# Design review: a minibinder against phosphoribosylglycinamide formyltransferase

Target, phosphoribosylglycinamide formyltransferase from Peptoniphilaceae: MIDVAVFASGTGSNLVNLVQNEELKNYINIKLLVCDNPKAKVIERAKELGVETLVFNPKEYSKKIDFEKMLLEQVKDFKYLLLAGYMRVISTYFLENYEGKIINIHPSLLPLYKGINSIERAYNNKDEEIGVTIHFVNEEVDGGEILAQDKFTVDYNKSLEDITQQVHKLEHRLYPNTLIELLRKEN

Starting binder, 64 residues: MIIPPEVKSKKEAKKYLKSLLKELKKKGLTKAQRDDIFSQVNIYFNQNFQDAYFEEVISVMRED

Predicted starting complex, target first:
């Protein structure tokens, strides 16, 4: 069992899902939520789940490197950082100075729809399939080694909101299963 | 990658983004191509500025 931190900026549905997955608890201990938005719902959810929180406001720092140096000190002993709706780009400086691995979940079939608003972009483009990618983070935004992907066929009689919920359900299955597979193989 | 100018407020960011949208439409880019460019601009903001202006970028993409 290894200690990890989760990074998030928003509602925290993936944090809740990861913490509550019983099989995943045999592999990881989620010790810390890192959140860059003092108003984010994920903070309250982490406290309700008994997960320690590190909340910071990027606007209180002169430069990105100033808060990243603080974060590096706080997370240096974690083997993995799990990005789950974290909206800030991890800089090259951070990547070069963090010795563990960083994993992200992105709601597209990468390399399609890198960056923000990917679900809406795919929906508006009328793609036949929409999916989710779990990948290692490197210096390319949404460009690291793919660990897993999964998808569904889109029913365009459904709203964007309905399709977005379908994506979240897929995320909730794919992220813990990918982590379990990854950590089982490292034995 | 598009290199946007330094913007110092939400109003400046939105003004730039709307101007960019007009130029991209004049060049005949598709909606999908314009979305890709706005995603790249957001990445640049995120990497280089204190505020990434997520709401402003998304708003312009949705008004398009």
């Amino acid at each position: 069992m290894i200690d990890v931190a989760v990074f998030a900026s928003g509602t925290g549905s993936n944090l809740v899902n990861l913490v509550q997955n019983e099989e995943l608890k045999n592999y990881i201990n989620i010790k810390l939520l890192v959140c860059d938005n003092p108003k984010a719902k994920v903070i309250e959810r982490a406290k309700e789940l008994g997960v320690e929180t590190l909340v910071f406001n990027p606007k209180e720092y002169s430069k990105k490197i100033d808060f990243e140096k603080m974060l590096l000190e706080q997370v240096k002993d974690f083997k993995y950082l799990l990005l789950a709706g974290y909206m800030r780009v991890i800089s090259t400086y951070f990547l070069e100075n963090y010795e563990g691995k960083i994993i992200n979940i992105h709601p597209s079939l990468l390399p399609l729809y890198k960056g923000i608003n990917s679900i809406e972009r795919a929906y508006n483009n009328k793609d036949e399939e929409i999916g989710v990618t779990i990948h290692f983070v490197n210096e390319e935004v949404d460009g690291g080694e793919i660990l897993a992907q999964d998808k569904f066929t889109v029913d365009y009689n459904k709203s964007l909101e309905d399709i977005t919920q379908q994506v979240h359900k897929l995320e909730h299955r794919l992220y813990p299963n990918t982590l379990i597979e990854l950590l089982r193989k490292e034995n | 990658m598009i290199i946007p100018p330094e913007v110092k407020s939400k109003k400046e960011a939105k003004k730039y983004l709307k101007s960019l949208l007009k130029e991209l439409k004049k060049k005949g880019l598709t909606k999908a191509q314009r979305d890709d460019i706005f995603s790249q601009v957001n990445i640049y903001f995120n990497q280089n500025f204190q505020d990434a202006y997520f709401e402003e970028v998304i708003s312009v993409m949705r008004e398009d």

Every structure and outcome here was computed, and none was measured.

The site consisted largely of target loops, bordered by helices. In the starting model, the binder's second helix ran from target Arg121, past Lys114, Ile116 and Val141, to the Met87–Val89 loop. The binder loop that followed met target Lys59, Tyr61 and Arg88, and the third helix lay against target Met87, Ile116, Glu120 and Arg121. Each step modified the current lead, the best design up to that point, and was compared with it.

## 1. N46R

When binding was modelled for the N46R variant, the result was a large loss relative to the starting design. Binder Asn46, in the second helix, had hydrogen-bonded to the backbone of target Met87 and Val89 and packed against Arg88 and Val89, while its own backbone bonded to Lys64. With arginine, no reliable bound arrangement emerged. A long, positive side chain probably could not fit where a short amide had met the target's main chain. Asn46 stayed.

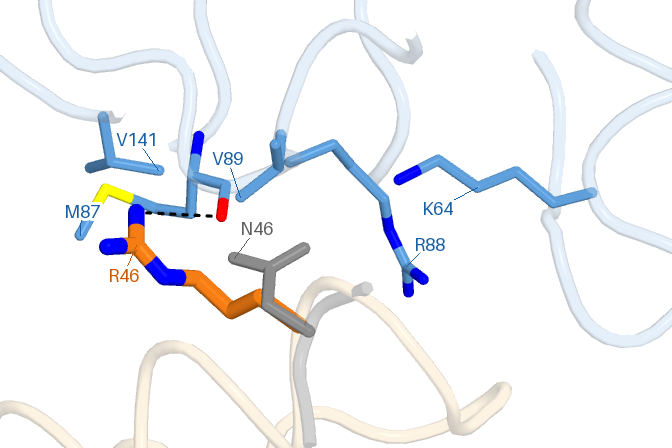
N46R beside target Lys64, Met87, Arg88 and Val89, with the old side chain gray, the new one orange and target residues blue. Throughout, dashed lines are the polar contacts of just the one model drawn; only those that persist from model to model count as bonds in the text.

## 2. N42D

Predicted affinity declined with N42D. Binder Asn42, a turn earlier in the same helix, had rested on target Ile116, and the variant could not be placed on the target with confidence. Aspartate is nearly the same shape as asparagine, so the likely cost was holding a charge against a hydrophobic side chain. The substitution was dropped.

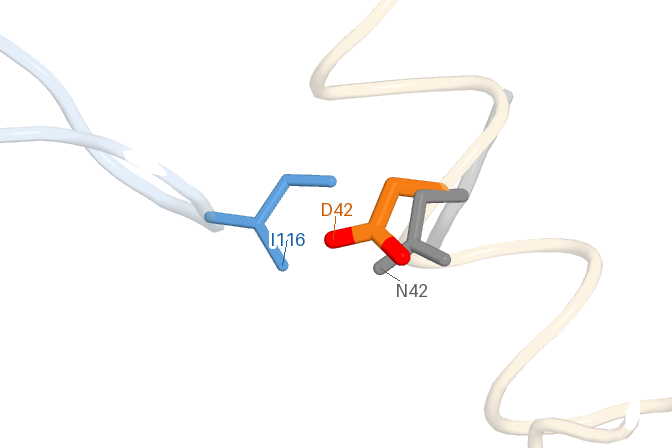
N42D near target Ile116, with the variant laid onto the earlier design's pose.

## 3. F54T

According to the model, F54T probably raised affinity for the target. Binder Phe54, in the third helix, had packed against target Met87 and Ile116, whereas threonine touched only Ile116. Losing a contact does not itself explain a gain, though the ring may have been too bulky for the helix to settle comfortably. This variant became the current lead.

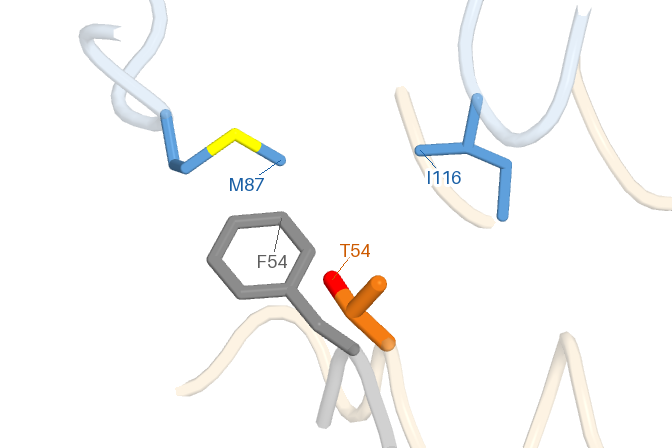
F54T with target Met87 and Ile116.

## 4. S39Y

S39Y made for a much worse binder in the prediction. Binder Ser39, in the second helix, had hydrogen-bonded to the backbone of target Lys114. Tyrosine replaced that bond with packing on Lys114 and Gly115, and binder Asp35 lost its contact with target Arg121. The large ring plausibly pushed this end of the helix away from the target. Ser39 was kept.

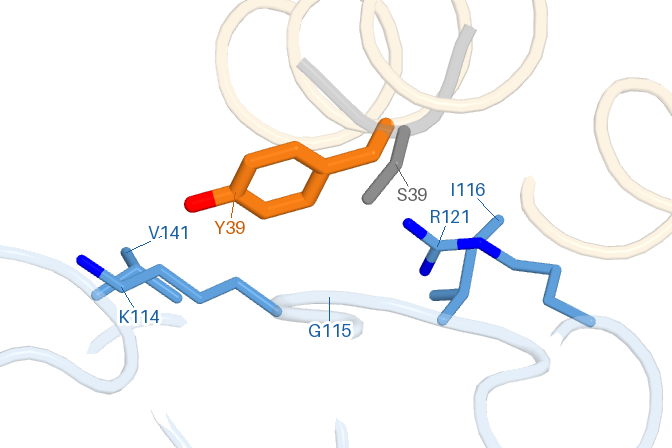
S39Y with target Lys114, Gly115, Ile116 and Arg121.

## 5. Q47K

The Q47K form was predicted to grip the target more tightly. Glutamine and lysine at this second-helix position both packed on target Val89, so the contacts left the gain unexplained. Lysine's methylene chain may have suited the valine better, or its charge may have complemented target Glu139 at a distance, although no salt bridge appeared. Lys47 was carried forward.

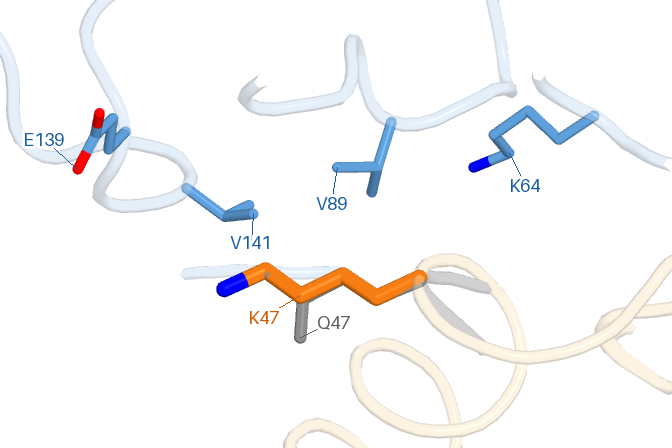
Q47K with target Lys64, Val89, Glu139 and Val141.

## 6. K26E, F49Y and Q50I

For the variant combining K26E, F49Y and Q50I, computed binding showed a gain over the current lead. Binder position 26, in the first helix, had no lasting target contact before or after. In the binder loop, Phe49 had also lacked one, and Tyr49 only grazed target Lys64 and Arg88.

The contacts changed most at binder position 50. Glutamine had hydrogen-bonded to the backbone of target Pro58 and Tyr61. Isoleucine instead packed against Pro58, Lys59, Lys63, Lys64 and Phe67, keeping the bond from its own backbone to Arg88. Proline, phenylalanine and the hydrocarbon stems of lysines can form a good seat for a nonpolar group, but no substitution could be credited individually. All three were carried forward.

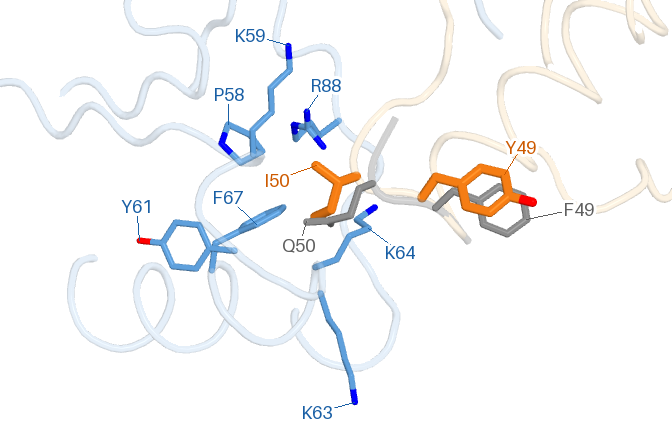
Q50I and F49Y with target Pro58, Lys59, Tyr61, Lys63, Lys64, Phe67 and Arg88.

## 7. D36W, I43F and I50D

Expected affinity fell steeply with D36W, I43F and I50D together. In the current lead, binder Asp36 formed a salt bridge with target Arg121, Ile43 packed on Val141, and Ile50 occupied the patch around Pro58 and Phe67. The variant yielded no trustworthy complex. Adding two bulky rings to the second helix or putting a charge on a nonpolar patch could each have hurt, and this step could not separate them. None was retained.

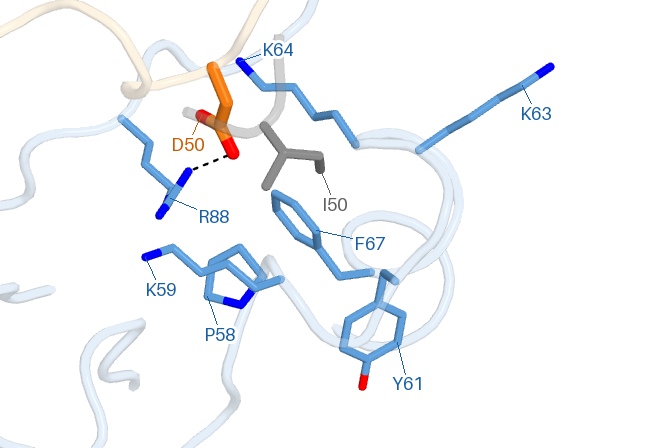
I50D with target Pro58, Lys59, Lys63, Lys64, Phe67 and Arg88.

## 8. I58L

The model indicated that I58L probably lowered affinity. Binder Ile58, in the third helix, had packed on target Ile116, and leucine touched Asn117 as well. The added contact brought no benefit, perhaps because leucine branches farther from the backbone and crowded the target loop. Ile58 remained.

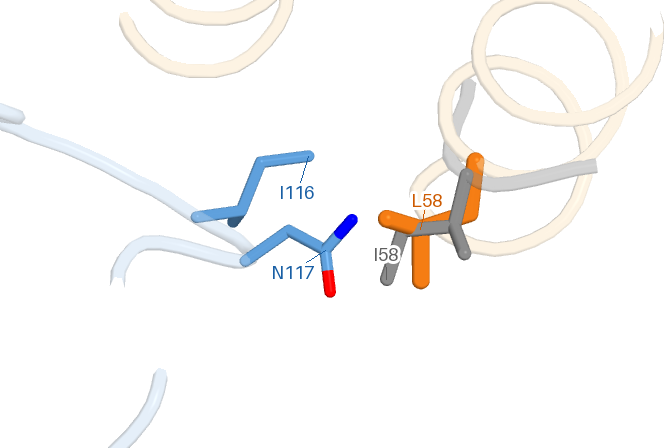
I58L with target Ile116 and Asn117.

## 9. N42K

Against this target, N42K was computed to make a far poorer binder. Binder Asn42 had still been lying against target Ile116, and lysine left the binding mode uncertain. Taken with N42D, this suggested that the position tolerated neither sign of charge beside the isoleucine, with lysine's length a possible further burden. The current lead was unchanged.

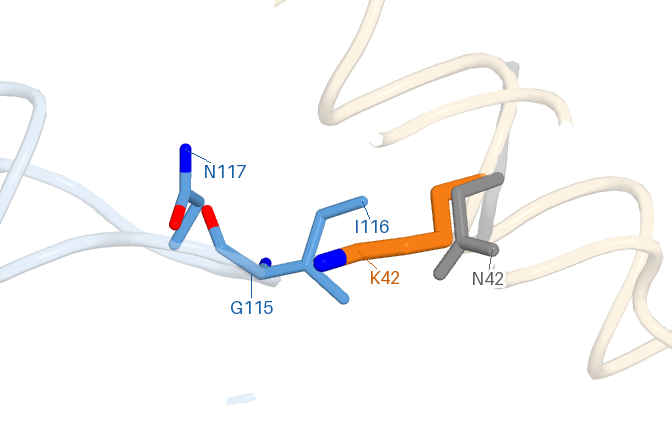
N42K near target Gly115, Ile116 and Asn117, with the variant laid onto the earlier design's pose.

## 10. I50F

The modelled I50F form held the target much less tightly. Like isoleucine, phenylalanine in this binder loop position packed on target Pro58, Lys63, Lys64 and Phe67 and kept the backbone bond to Arg88, but it exchanged Lys59 for Ser62. So modest a shift did not account for the size of the loss. The patch may have accepted a compact, branched side chain more readily than a broad, flat ring. Ile50 stayed.

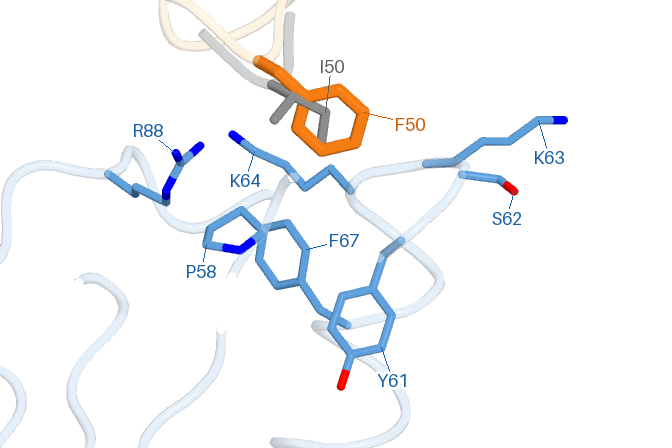
I50F with target Pro58, Ser62, Lys63, Lys64, Phe67 and Arg88.

## 11. I43L

Predicted binding of the I43L variant showed a loss relative to the current lead. Both isomers packed from the binder's second helix onto target Val141, so the contacts offered no explanation. As at binder position 58, the location of the branch may have mattered to the fit. Leucine was not adopted.

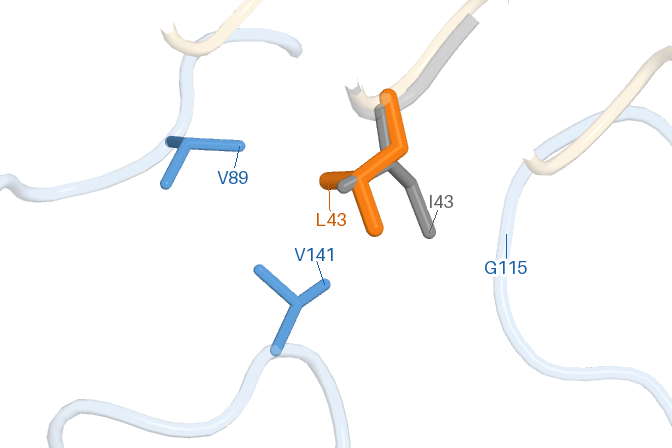
I43L with target Val89, Gly115 and Val141.

## 12. N46Q

Computed affinity declined with N46Q. Glutamine preserved the bond from the binder's backbone to target Lys64, along with the hydrogen bond and packing at Val89. It lost asparagine's bond to the Met87 backbone and its packing on Arg88. One extra methylene apparently put the amide out of register, consistent with the larger penalty for the still longer arginine. Asn46 was retained.

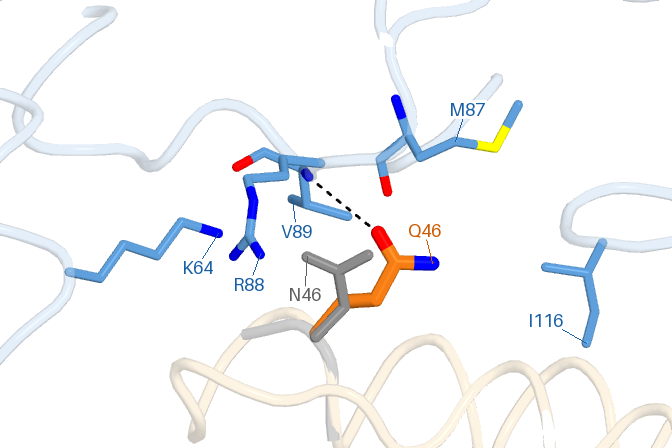
N46Q with target Lys64, Met87, Arg88 and Val89.

## 13. D36F

By the model's estimate, D36F probably left affinity about the same. Binder Asp36, in the second helix, had formed a salt bridge with target Arg121, which phenylalanine merely brushed. The ion pair therefore seemed to contribute little, as is common when water competes for both charges. With no gain, the current lead kept Asp36.

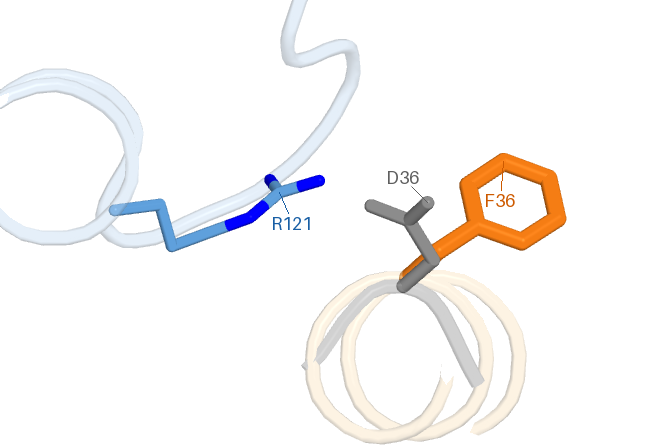
D36F with target Arg121.

## 14. F45W

F45W made for a better binder in the calculations. Neither phenylalanine nor tryptophan at this second-helix position kept up any contact with the target, so the interface did not explain the result. The larger ring may have steadied the binder's own fold next to Asn46. Trp45 was carried into the current lead.

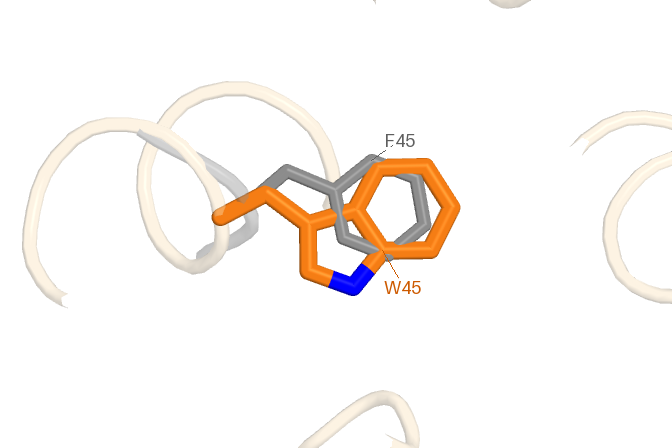
F45W, with no target residue close enough to be drawn.

## 15. D51Q

The D51Q form was expected to grip the target far more weakly. Binder Asp51, in the loop, had formed a salt bridge with target Lys59 in the starting design but by now only skimmed it. With glutamine, the model found no convincing placement. So faint a contact hardly explained this. The negative charge may have favored this lysine-rich stretch of the target, or aspartate may have helped shape the binder loop. Asp51 stayed.

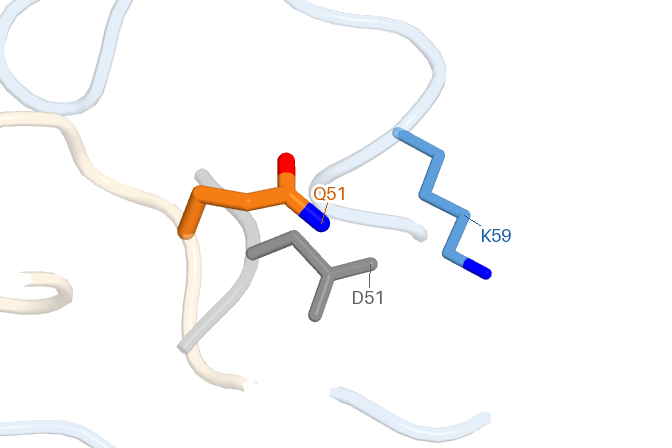
D51Q near target Lys59, with the variant laid onto the earlier design's pose.

## 16. Y49Q

Modelled binding of the Y49Q variant showed a large loss against the current lead. Binder Tyr49 had lightly touched target Lys64 and Arg88, while glutamine made no persistent contact. Farther away, binder Arg62 stopped packing on target Glu120. The aromatic ring may have supported the loop and the set of the third helix, a role the original phenylalanine could also have filled. The substitution was discarded.

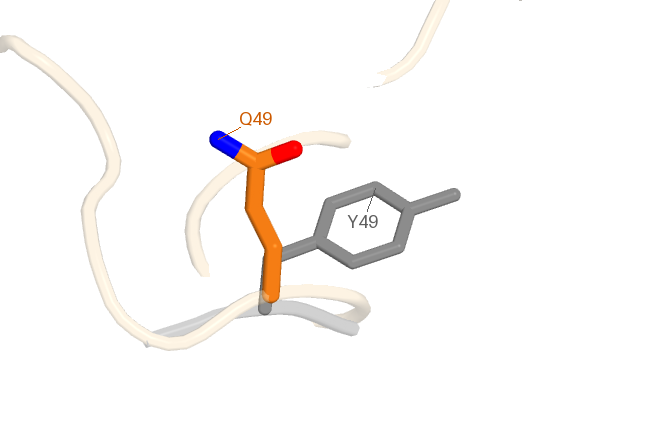
Y49Q, with no target residue close enough to be drawn.

## The final design

The best design overall came from step 14 and carried K26E, F45W, Q47K, F49Y, Q50I and F54T. It was predicted to bind far better than the starting design, with a confidently modelled interface.

Final sequence: MIIPPEVKSKKEAKKYLKSLLKELKEKGLTKAQRDDIFSQVNIYWNKNYIDAYTEEVISVMRED

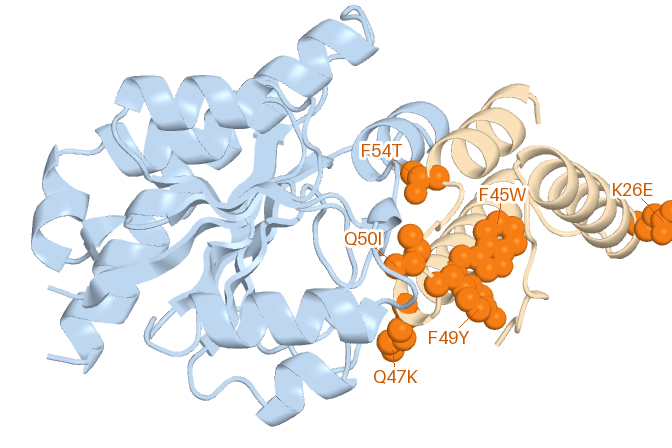
The whole final complex, with the target pale blue, the binder pale orange and side chains that differ from the start as orange spheres.

## What this target wants

The predictions favored short polar side chains where the binder met the target's backbone: Asn46 at Met87 and Val89, and Ser39 at Lys114 and, in the final model, Ile116. Around the side chain of target Ile116, they favored neutral Asn42 and the β-branched Thr54 and Ile58, with binder Val57 also packing there. Elsewhere, the preferred binder residues were Ile43 on target Val141, Lys47 on Val89, and Ile50 on the patch around Pro58 and Phe67.

Binder Trp45, Tyr49 and Asp51 were favored despite little or no target contact, possibly for supporting the binder's shape. Binder Asp35, Asp36, Met61 and Arg62 covered target Glu120 and Arg121, although the Asp36 salt bridge appeared dispensable.

The predictions argued against longer side chains at binder position 46, charge at 42, aromatic rings at 39, 50 and 54, leucine at 43 or 58, and glutamine at 49 or 51. Overall, they favored a close fit of compact side chains over added bulk at the interface.